# Reading a minibinder's interface with 3-dehydroquinate dehydratase

The target is 3-dehydroquinate dehydratase from Aquifex aeolicus, and the binder is a 68-residue miniprotein.

Target: MLIAVPLDDTNFSENLKKAKEKGADIVELRVDQFSDTSLNYVKEKLEEVHSQGLKTILTIRSPEEGGREVKNREELFEELSPLSDYTDIELSSRGLLVKLYNITKEAGKKLIISYHNFELTPPNWIIREVLREGYRYGGIPKIAVKANSYEDVARLLCISRQVEGEKILISMGDYGKISRLAGYVFGSVITYCSLEKAFAPGQIPLEEMVELRKKFYRL

Starting design: DKMANFARTLRRLSRTEKRLLRNFLERFRDGESDEFFEDSVEDIADYFGLTEDDLDDDVDEFIDLVDQ

Predicted complex (target, then binder):
């Protein structure tokens, strides 16, 4: 189970150092949350993470799935995805899926194909189809969906486990907090943690997750 | 009318979810099968208030509705 910490560019060097010291494996660059989205600036941030011995997820979250518009989004993906260990692209960003698969494959890098539902945990057939489509495009499917009950948490994890392959499973909200630890048992390969305090309901602080991984998993 | 009910329920789905549904219905029509096929057919039929026979009998009409 790899532990990723999402960062914007606020106090980036300081926060990167903290993430490294507290045991992160990956830094997710939420470029849609950056104050500066110029190619060279974002590239410098990627290089800075790699200089600390950490892996990167390049994420420019689309407005449709909870992010902000970035005018040069496609350029950033095309130029920087070959340099990032992972690139996150939404299933809804259909025009980029084949292109980014080809770019990342040629560079020996990985593509995460993400789906978000901020209101509910969708029907089982949608969960299965999100996973299937992610694999069909050659990526690691990521499902991040709101749990409105503990039944929603169990349903996401159990249905997703039926489909073979690496995936990323997030039951969002307070009910889903356990999924950020337990998802590994159901095939989730990356969990996302807050650096010091949770920025979203159900996130577990980085240091706490590092201790929980050590306690429960023989990794 | 089952077509009107399908269209009404269809409006609850996101753009991506409609595309997932369309792709599934094409696979279903074309006779593709995988280890989750029957479970998903049952789940979809239930979601739209249809029987599995309804879905099978009128799959082309349902695909046309998704494309509208």
């Amino acid at each position: 189970m790899l532990i990723a910490v999402p960062l914007d560019d606020t106090n980036f060097s300081e926060n990167l150092k903290k993430a490294k010291e507290k045991g992160a494996d990956i830094v997710e660059l939420r470029v849609d949350q950056f104050s500066d989205t110029s190619l060279n600036y974002v590239k410098e941030k990627l290089e800075e993470v790699h200089s600390q011995g950490l892996k990167t997820i390049l994420t420019i979250r689309s407005p449709e799935e909870g992010g902000r518009e970035v005018k040069n989004r496609e350029e950033l993906f095309e130029e920087l995805s070959p340099l990032s260990d992972y690139t996150d692209i939404e299933l809804s960003s259909r025009g980029l899926l084949v292109k980014l698969y080809n770019i990342t494959k040629e560079a020996g890098k990985k593509l995460i194909i993400s789906y978000h539902n901020f209101e509910l945990t969708p029907p089982n057939w949608i969960i299965r189809e999100v996973l299937r489509e992610g694999y069909r495009y050659g990526g690691i499917p990521k499902i991040a969906v709101k749990a409105n009950s503990y039944e929603d948490v169990a349903r996401l994890l159990c249905i997703s486990r039926q489909v073979e392959g690496e995936k990323i499973l997030i039951s969002m909200g307070d009910y889903g907090k356990i999924s950020r630890l337990a998802g590994y048992v159901f095939g989730s390969v990356i969990t996302y943690c807050s650096l010091e305090k949770a920025f979203a309901p159900g996130q577990i602080p980085l240091e706490e997750m590092v201790e929980l991984r050590k306690k429960f998993y023989r990794l | 009318d089952k077509m009107a009910n399908f269209a009404r329920t269809l409006r609850r789905l996101s753009r991506t979810e409609k595309r997932l549904l369309r792709n599934f219905l094409e696979r279903f029509r074309d006779g593709e099968s995988d280890e989750f096929f029957e479970d998903s057919v049952e789940d979809i039929a239930d979601y739209f208030g249809l029987t599995e026979d309804d879905l099978d009998d009128d799959v082309d009409e349902f695909i046309d509705l998704v494309d509208q």

The starting design sits on the target mainly through helices 2 and 3. Helix 2 runs from the target's Leu91 and Ser92 toward its Glu129 and Arg132, while helix 3 lies against the target's Pro123 and Arg128. Both helices touch the target's Trp125. All structures and shifts in binding here are computed predictions, not measurements.

## The binder's helices and neighbouring loops

Problem: In round 1, E17L+L21S replaces the binder's Glu17, which hydrogen-bonds to target Tyr115 and touches Ile126, and its Leu21, which rests on target Trp125. How does predicted binding compare with the start?

Solution: It is far worse, so the start remains the running best. Leu17 touches the same residues without the hydrogen bond, and Ser21 hardly reaches Trp125. Either the lost bond or the lost hydrophobic cover could be responsible.

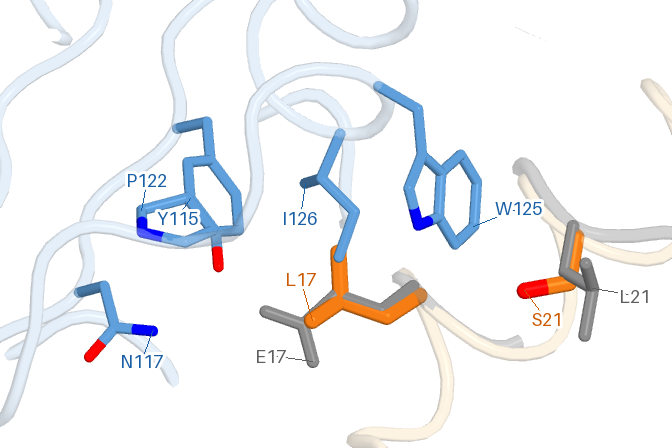
E17L+L21S, with old side chains in gray, new ones in orange, and target residues including Tyr115, Trp125 and Ile126 in blue. Throughout, dashed lines are the polar contacts of just the one model drawn; the text goes by what most predictions agree on, which may be fewer bonds.

Problem: The binder's Thr16 touches target Leu91, while its Asp43 lies on target Trp125 and forms a salt bridge with Arg128. What would you expect T16V+D43S to do to binding in round 2?

Solution: It is predicted to strengthen binding, and both changes are kept. Val16 contacts target Leu91, Ser92 and Tyr115. Ser43 stays against Trp125 and trades the salt bridge for a hydrogen bond to that residue's backbone. Broader packing, the new bond or both may help.

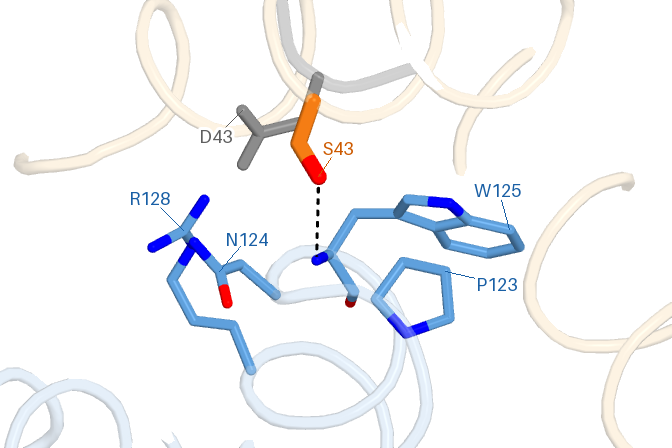
D43S beside target Pro123, Asn124, Trp125 and Arg128.

Problem: The binder's Leu13 reaches from a loop onto target Trp125. Does L13V, in round 3, enhance predicted binding?

Solution: No, predicted binding falls, and leucine stays. Val13 makes no lasting target contact, and the binder's Ser43 loses its hydrogen bond. The shorter side chain probably covers the tryptophan less well.

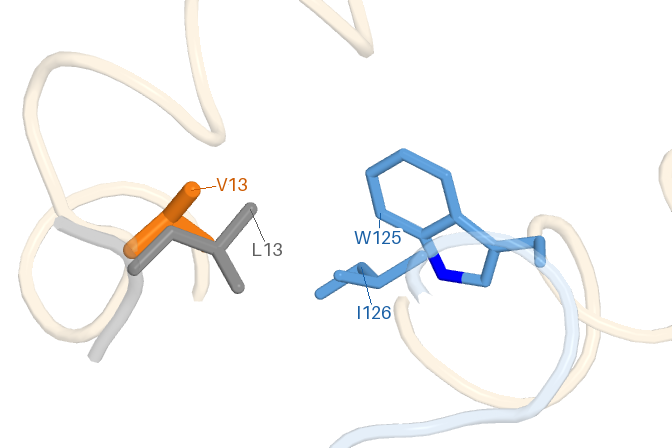
L13V with target Trp125 and Ile126.

Problem: The binder's Phe36, also in a loop, now rests on target Gln162. Predict the consequence of F36G for target engagement in round 4.

Solution: Modelled engagement is slightly stronger, and the change is carried forward. Gly36 only grazes target Arg128, so its contacts do not explain the gain. Glycine's flexibility may let the loop settle more easily.

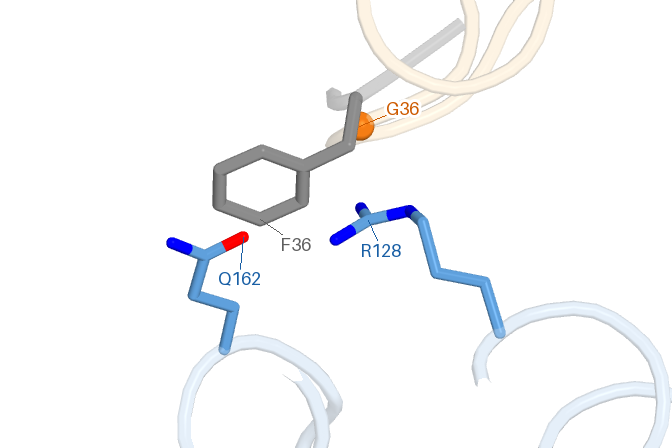
F36G with target Arg128 and Gln162.

## Around the target's Trp125 and Arg128

Problem: The binder's Ser43 touches target Trp125 and hydrogen-bonds to its backbone. Following S43L in round 5, how does the binder compare with the running best?

Solution: It is predicted to bind better and becomes the running best. Leu43 lies against target Asn124, Trp125 and Arg128, suggesting that nonpolar bulk is worth more here than serine's hydrogen bond. Elsewhere, the binder's Asn23 and Arg27 gain polar links to target Glu133.

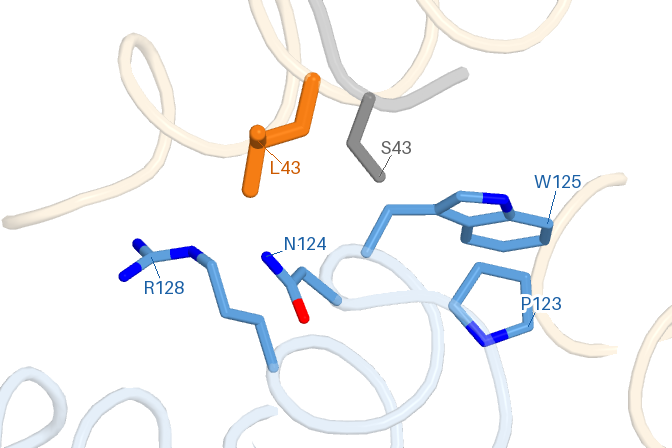
S43L among target Pro123, Asn124, Trp125 and Arg128.

Problem: The binder's Ser40 hydrogen-bonds to target Arg128 and Glu129, and its Tyr47 covers target Pro123 and Trp125. What, if anything, should S40T+Y47F do in round 6?

Solution: The pair weakens predicted binding and is dropped. Thr40 keeps the bond to Arg128 but merely touches Glu129, while Phe47 retains the ring's contacts. This round alone cannot apportion the loss.

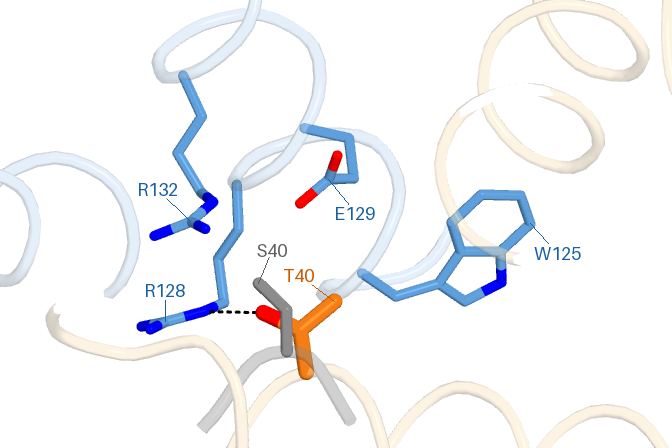
S40T with target Trp125, Arg128, Glu129 and Arg132.

Problem: Round 7 repeats L13V on the updated binder, whose Leu13 still rests on target Trp125. Does it enhance predicted binding in this setting?

Solution: No, computed binding is again reduced, and Leu13 stays. Val13 does reach Trp125 this time, but the binder's Val16 loses target Leu91 and Tyr115. Leucine's length may let it meet the tryptophan without disturbing other contacts.

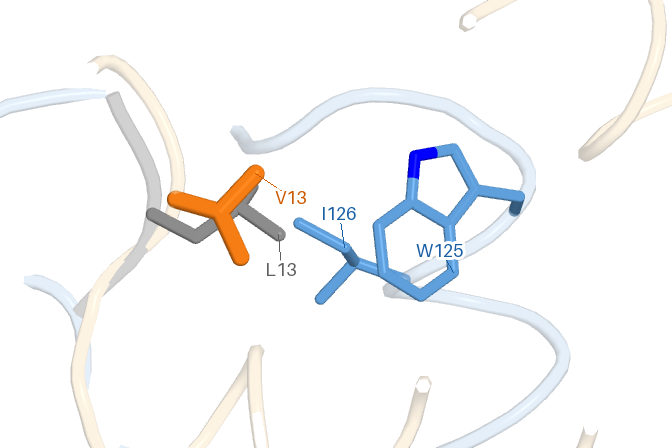
L13V near target Trp125 and Ile126.

## Polar contacts along the binder's helices

Problem: The binder's Glu17 hydrogen-bonds to target Tyr115 and touches Ile126. Its Arg27 forms a salt bridge with target Glu133 and lies against the similarly charged Arg136. Predict the consequence of E17W+R27Y in round 8.

Solution: Predicted engagement is far weaker, and the pair is discarded. The binder cannot be placed reliably, so there are no new contacts to interpret. Bulky rings may fit these polar sites poorly, but neither change is isolated.

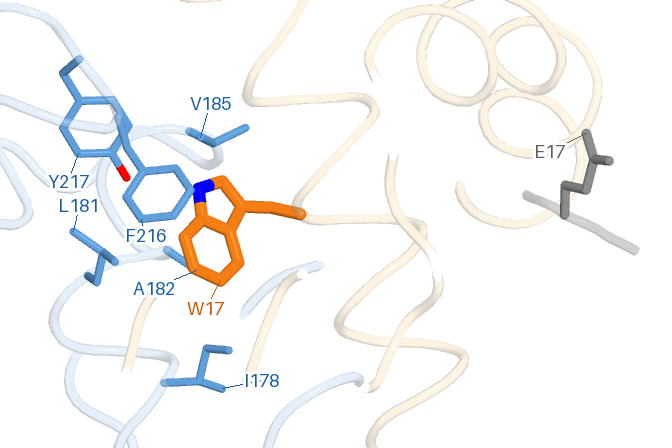
E17W, with the old binder laid onto the new pose, near target Ile178, Leu181, Phe216 and Tyr217.

Problem: Round 9 alters only the binder's Arg27, the partner of target Glu133 and neighbour of Arg136. Following R27T, how does the binder compare with the running best?

Solution: It is predicted to bind far worse, so arginine stays. Thr27 holds no stable contact, and packing loosens at the binder's Val16, Glu17 and Leu20. Arginine's reach and charge probably help secure helix 2, despite the positive neighbour.

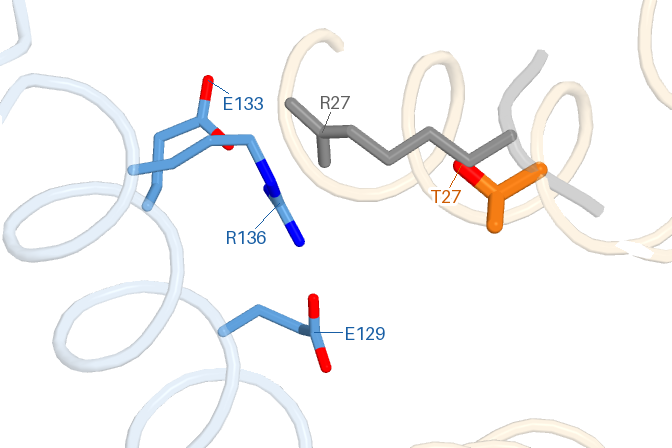
R27T with target Glu129, Glu133 and Arg136.

Problem: The binder's Arg15 pairs with target Glu64 and hydrogen-bonds to the Ser92 backbone, while its Phe24 just brushes target Glu129. What would you expect from R15E+F24K in round 10?

Solution: Modelled binding weakens greatly, and neither change is kept. Glu15 has no steady partner, Lys24 leans on Glu129, and the binder's Leu20 loses target Leu91 and Val130. The charge reversal, the new lysine or both could unsettle the helix.

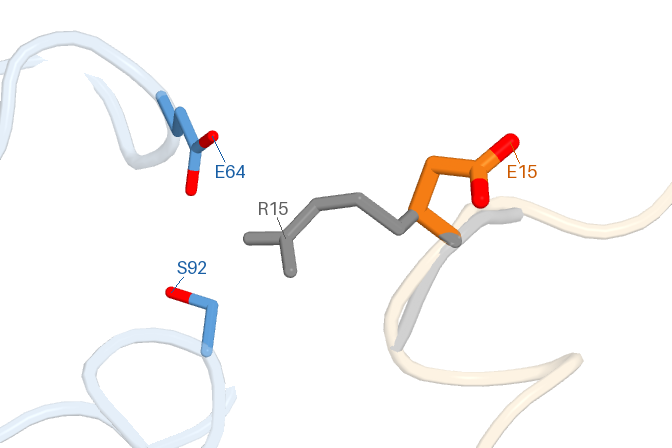
R15E with target Glu64 and Ser92.

Problem: Round 11 returns to the binder's Ser40, hydrogen-bonded to target Arg128 and Glu129. Does S40T alone enhance predicted binding?

Solution: No, predicted binding is about the same, and serine stays. Thr40 again bonds to Arg128 and touches Glu129. This implicates Y47F in the loss of round 6, at least alongside threonine, although the contacts reveal no partner for the tyrosine's hydroxyl.

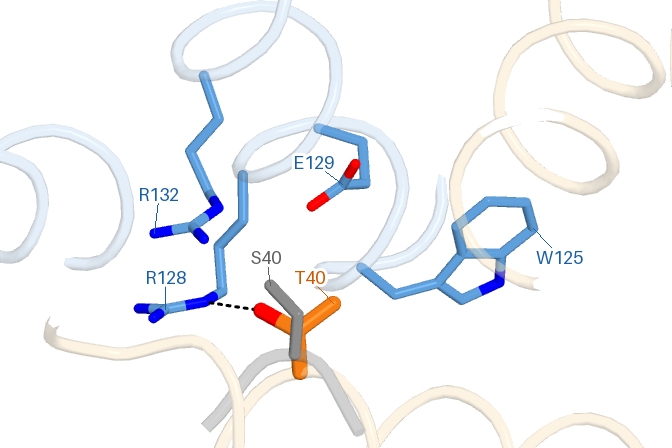
S40T beside target Trp125, Arg128, Glu129 and Arg132.

Problem: The binder's Arg15 still engages target Glu64 and Ser92, and its Asp39 skims target Arg128. Predict the consequence of R15D+D39E in round 12.

Solution: Computed engagement hardly moves, and the running best stands. Asp15 gives up arginine's contacts, while Glu39 still only skims Arg128. An acid at position 15 can thus be tolerated, which casts suspicion on F24K in round 10, though different acids and accompanying changes leave that uncertain.

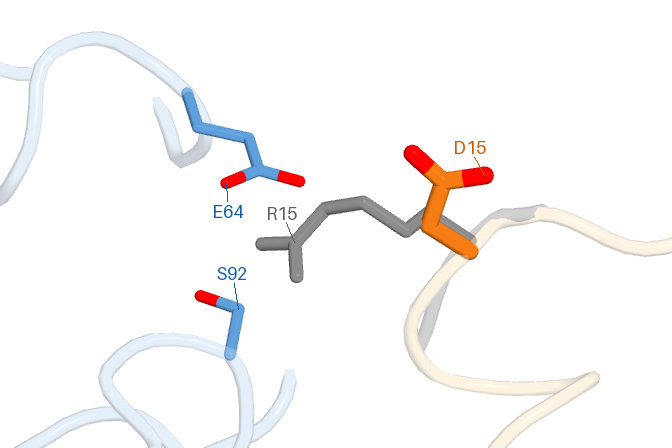
R15D with target Glu64 and Ser92.

## The end of helix 2 and the following loop

Problem: The binder's Phe28, in helix 2, has no lasting contact with the target. Following F28Y in round 13, how does the binder compare with the running best?

Solution: It is predicted to bind slightly better, and the change is kept. Tyr28 has no steady target contact either, so the interface offers no explanation.

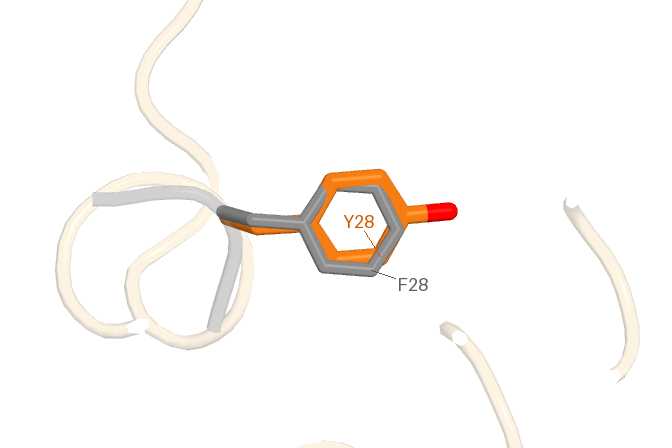
F28Y, with no target residue close enough to draw.

Problem: In the loop, the backbone of the binder's Glu35 hydrogen-bonds to target Arg132. What would you expect E35Y to do in round 14?

Solution: It weakens predicted binding and is set aside. Tyr35 preserves the backbone bond, so direct contacts do not account for the loss. A negative charge may suit a loop facing the target's arginines.

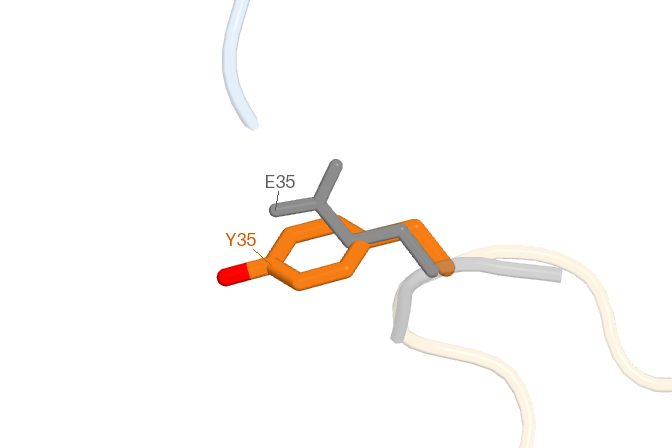
E35Y, with no target residue near enough to show.

## The target helix bearing Trp125 and Arg132

Problem: The binder's Ile44, in helix 3, presses against target Trp125. Does I44V enhance predicted binding in round 15?

Solution: No, modelled binding slips slightly, and isoleucine stays. Val44 still touches Trp125, but being a carbon smaller it may fit less snugly. The binder's Arg15 also loses its salt bridge to target Glu64.

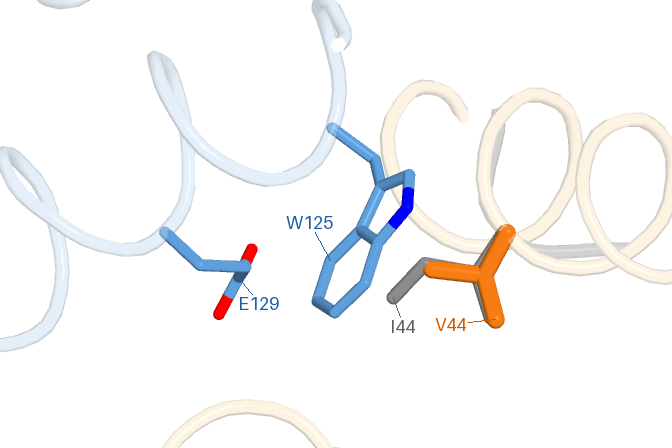
I44V with target Trp125 and Glu129.

Problem: The binder's Leu21 rests on target Trp125, and its Glu35 backbone bonds to target Arg132. Predict the consequence of L21M+E35Q in round 16.

Solution: Predicted engagement is about the same, and neither change is adopted. Met21 keeps the tryptophan contact, plausibly standing in for leucine, while Gln35 has no stable contact. Since Glu35's charge goes here too, charge alone may not explain round 14.

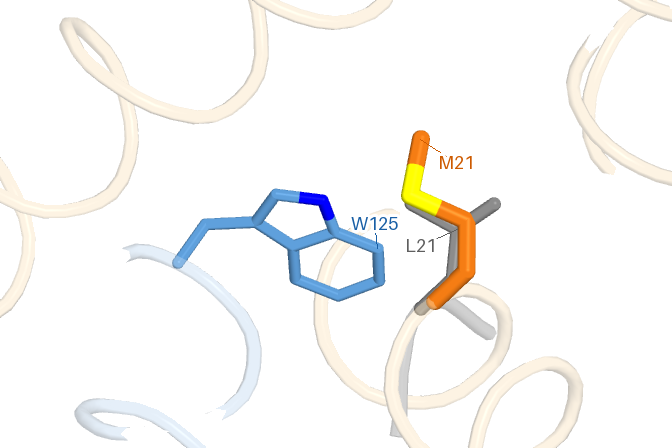
L21M beside target Trp125.

Problem: The binder's Val16 touches target Leu91, Ser92 and Tyr115, and its Ser40 now hydrogen-bonds to target Arg128, Glu129 and Arg132. Following V16T+S40D in round 17, how does the binder compare with the running best?

Solution: It is predicted to bind far worse, and the pair is dropped. Thr16 loses Ser92. Asp40 forms salt bridges with both arginines but sits near the negative Glu129. Repulsion there may outweigh the bridges, though the threonine could share the blame.

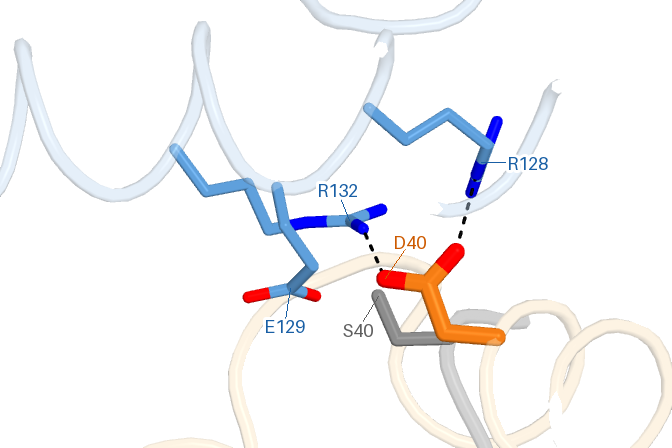
S40D with target Arg128, Glu129 and Arg132.

Problem: The binder's Ile44 still lies against target Trp125. What would you expect I44Y to do in round 18?

Solution: It greatly weakens predicted binding, and isoleucine stays. No reliable placement of the binder emerges, so the reason is conjecture: tyrosine may be too large for the space beside the tryptophan.

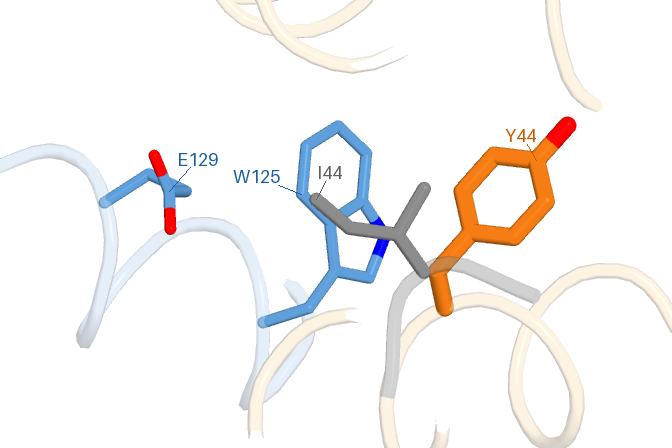
I44Y with target Trp125 and Glu129.

## The whole interface

The overall best is the design from round 13, carrying T16V+F28Y+F36G+D43L relative to the start. It is predicted to bind far better than the starting design, and its interface is modelled with confidence.

Final design: DKMANFARTLRRLSRVEKRLLRNFLERYRDGESDEGFEDSVELIADYFGLTEDDLDDDVDEFIDLVDQ

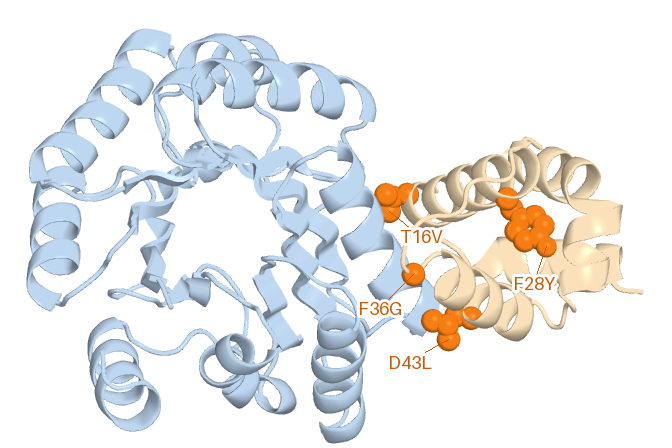
The final complex, with the target pale blue, the binder pale orange and side chains that differ from the start as orange spheres.

What does this target want from a binder? The predictions favor nonpolar cover around its Trp125, supplied by the binder's Leu13, Leu21, Leu43, Ile44 and Tyr47. Size matters: leucine beats valine at 13 and serine at 43, while isoleucine at 44 is slightly ahead of valine and far ahead of tyrosine. Methionine seems acceptable at 21, and tyrosine seems preferable to phenylalanine at 47.

Along binder helix 2, they favor nonpolar Val16 and Leu20 by target Leu91, a hydrogen bond from Glu17 to target Tyr115, and the long, positive Arg27 reaching target Glu133. Of these, only Arg27 is tested alone. A small hydroxyl side chain at binder position 40 suits the mixed charges of target Arg128, Glu129 and Arg132, and the binder's Gly36 and Tyr28 each add a little.

The predictions argue against thinning or crowding the cover on the tryptophan, shortening Arg27 to threonine, or placing tyrosine at 35. On the less certain evidence of paired changes, they also discourage hydrophobic residues at 17, serine at 21, lysine at 24 and aspartate at 40.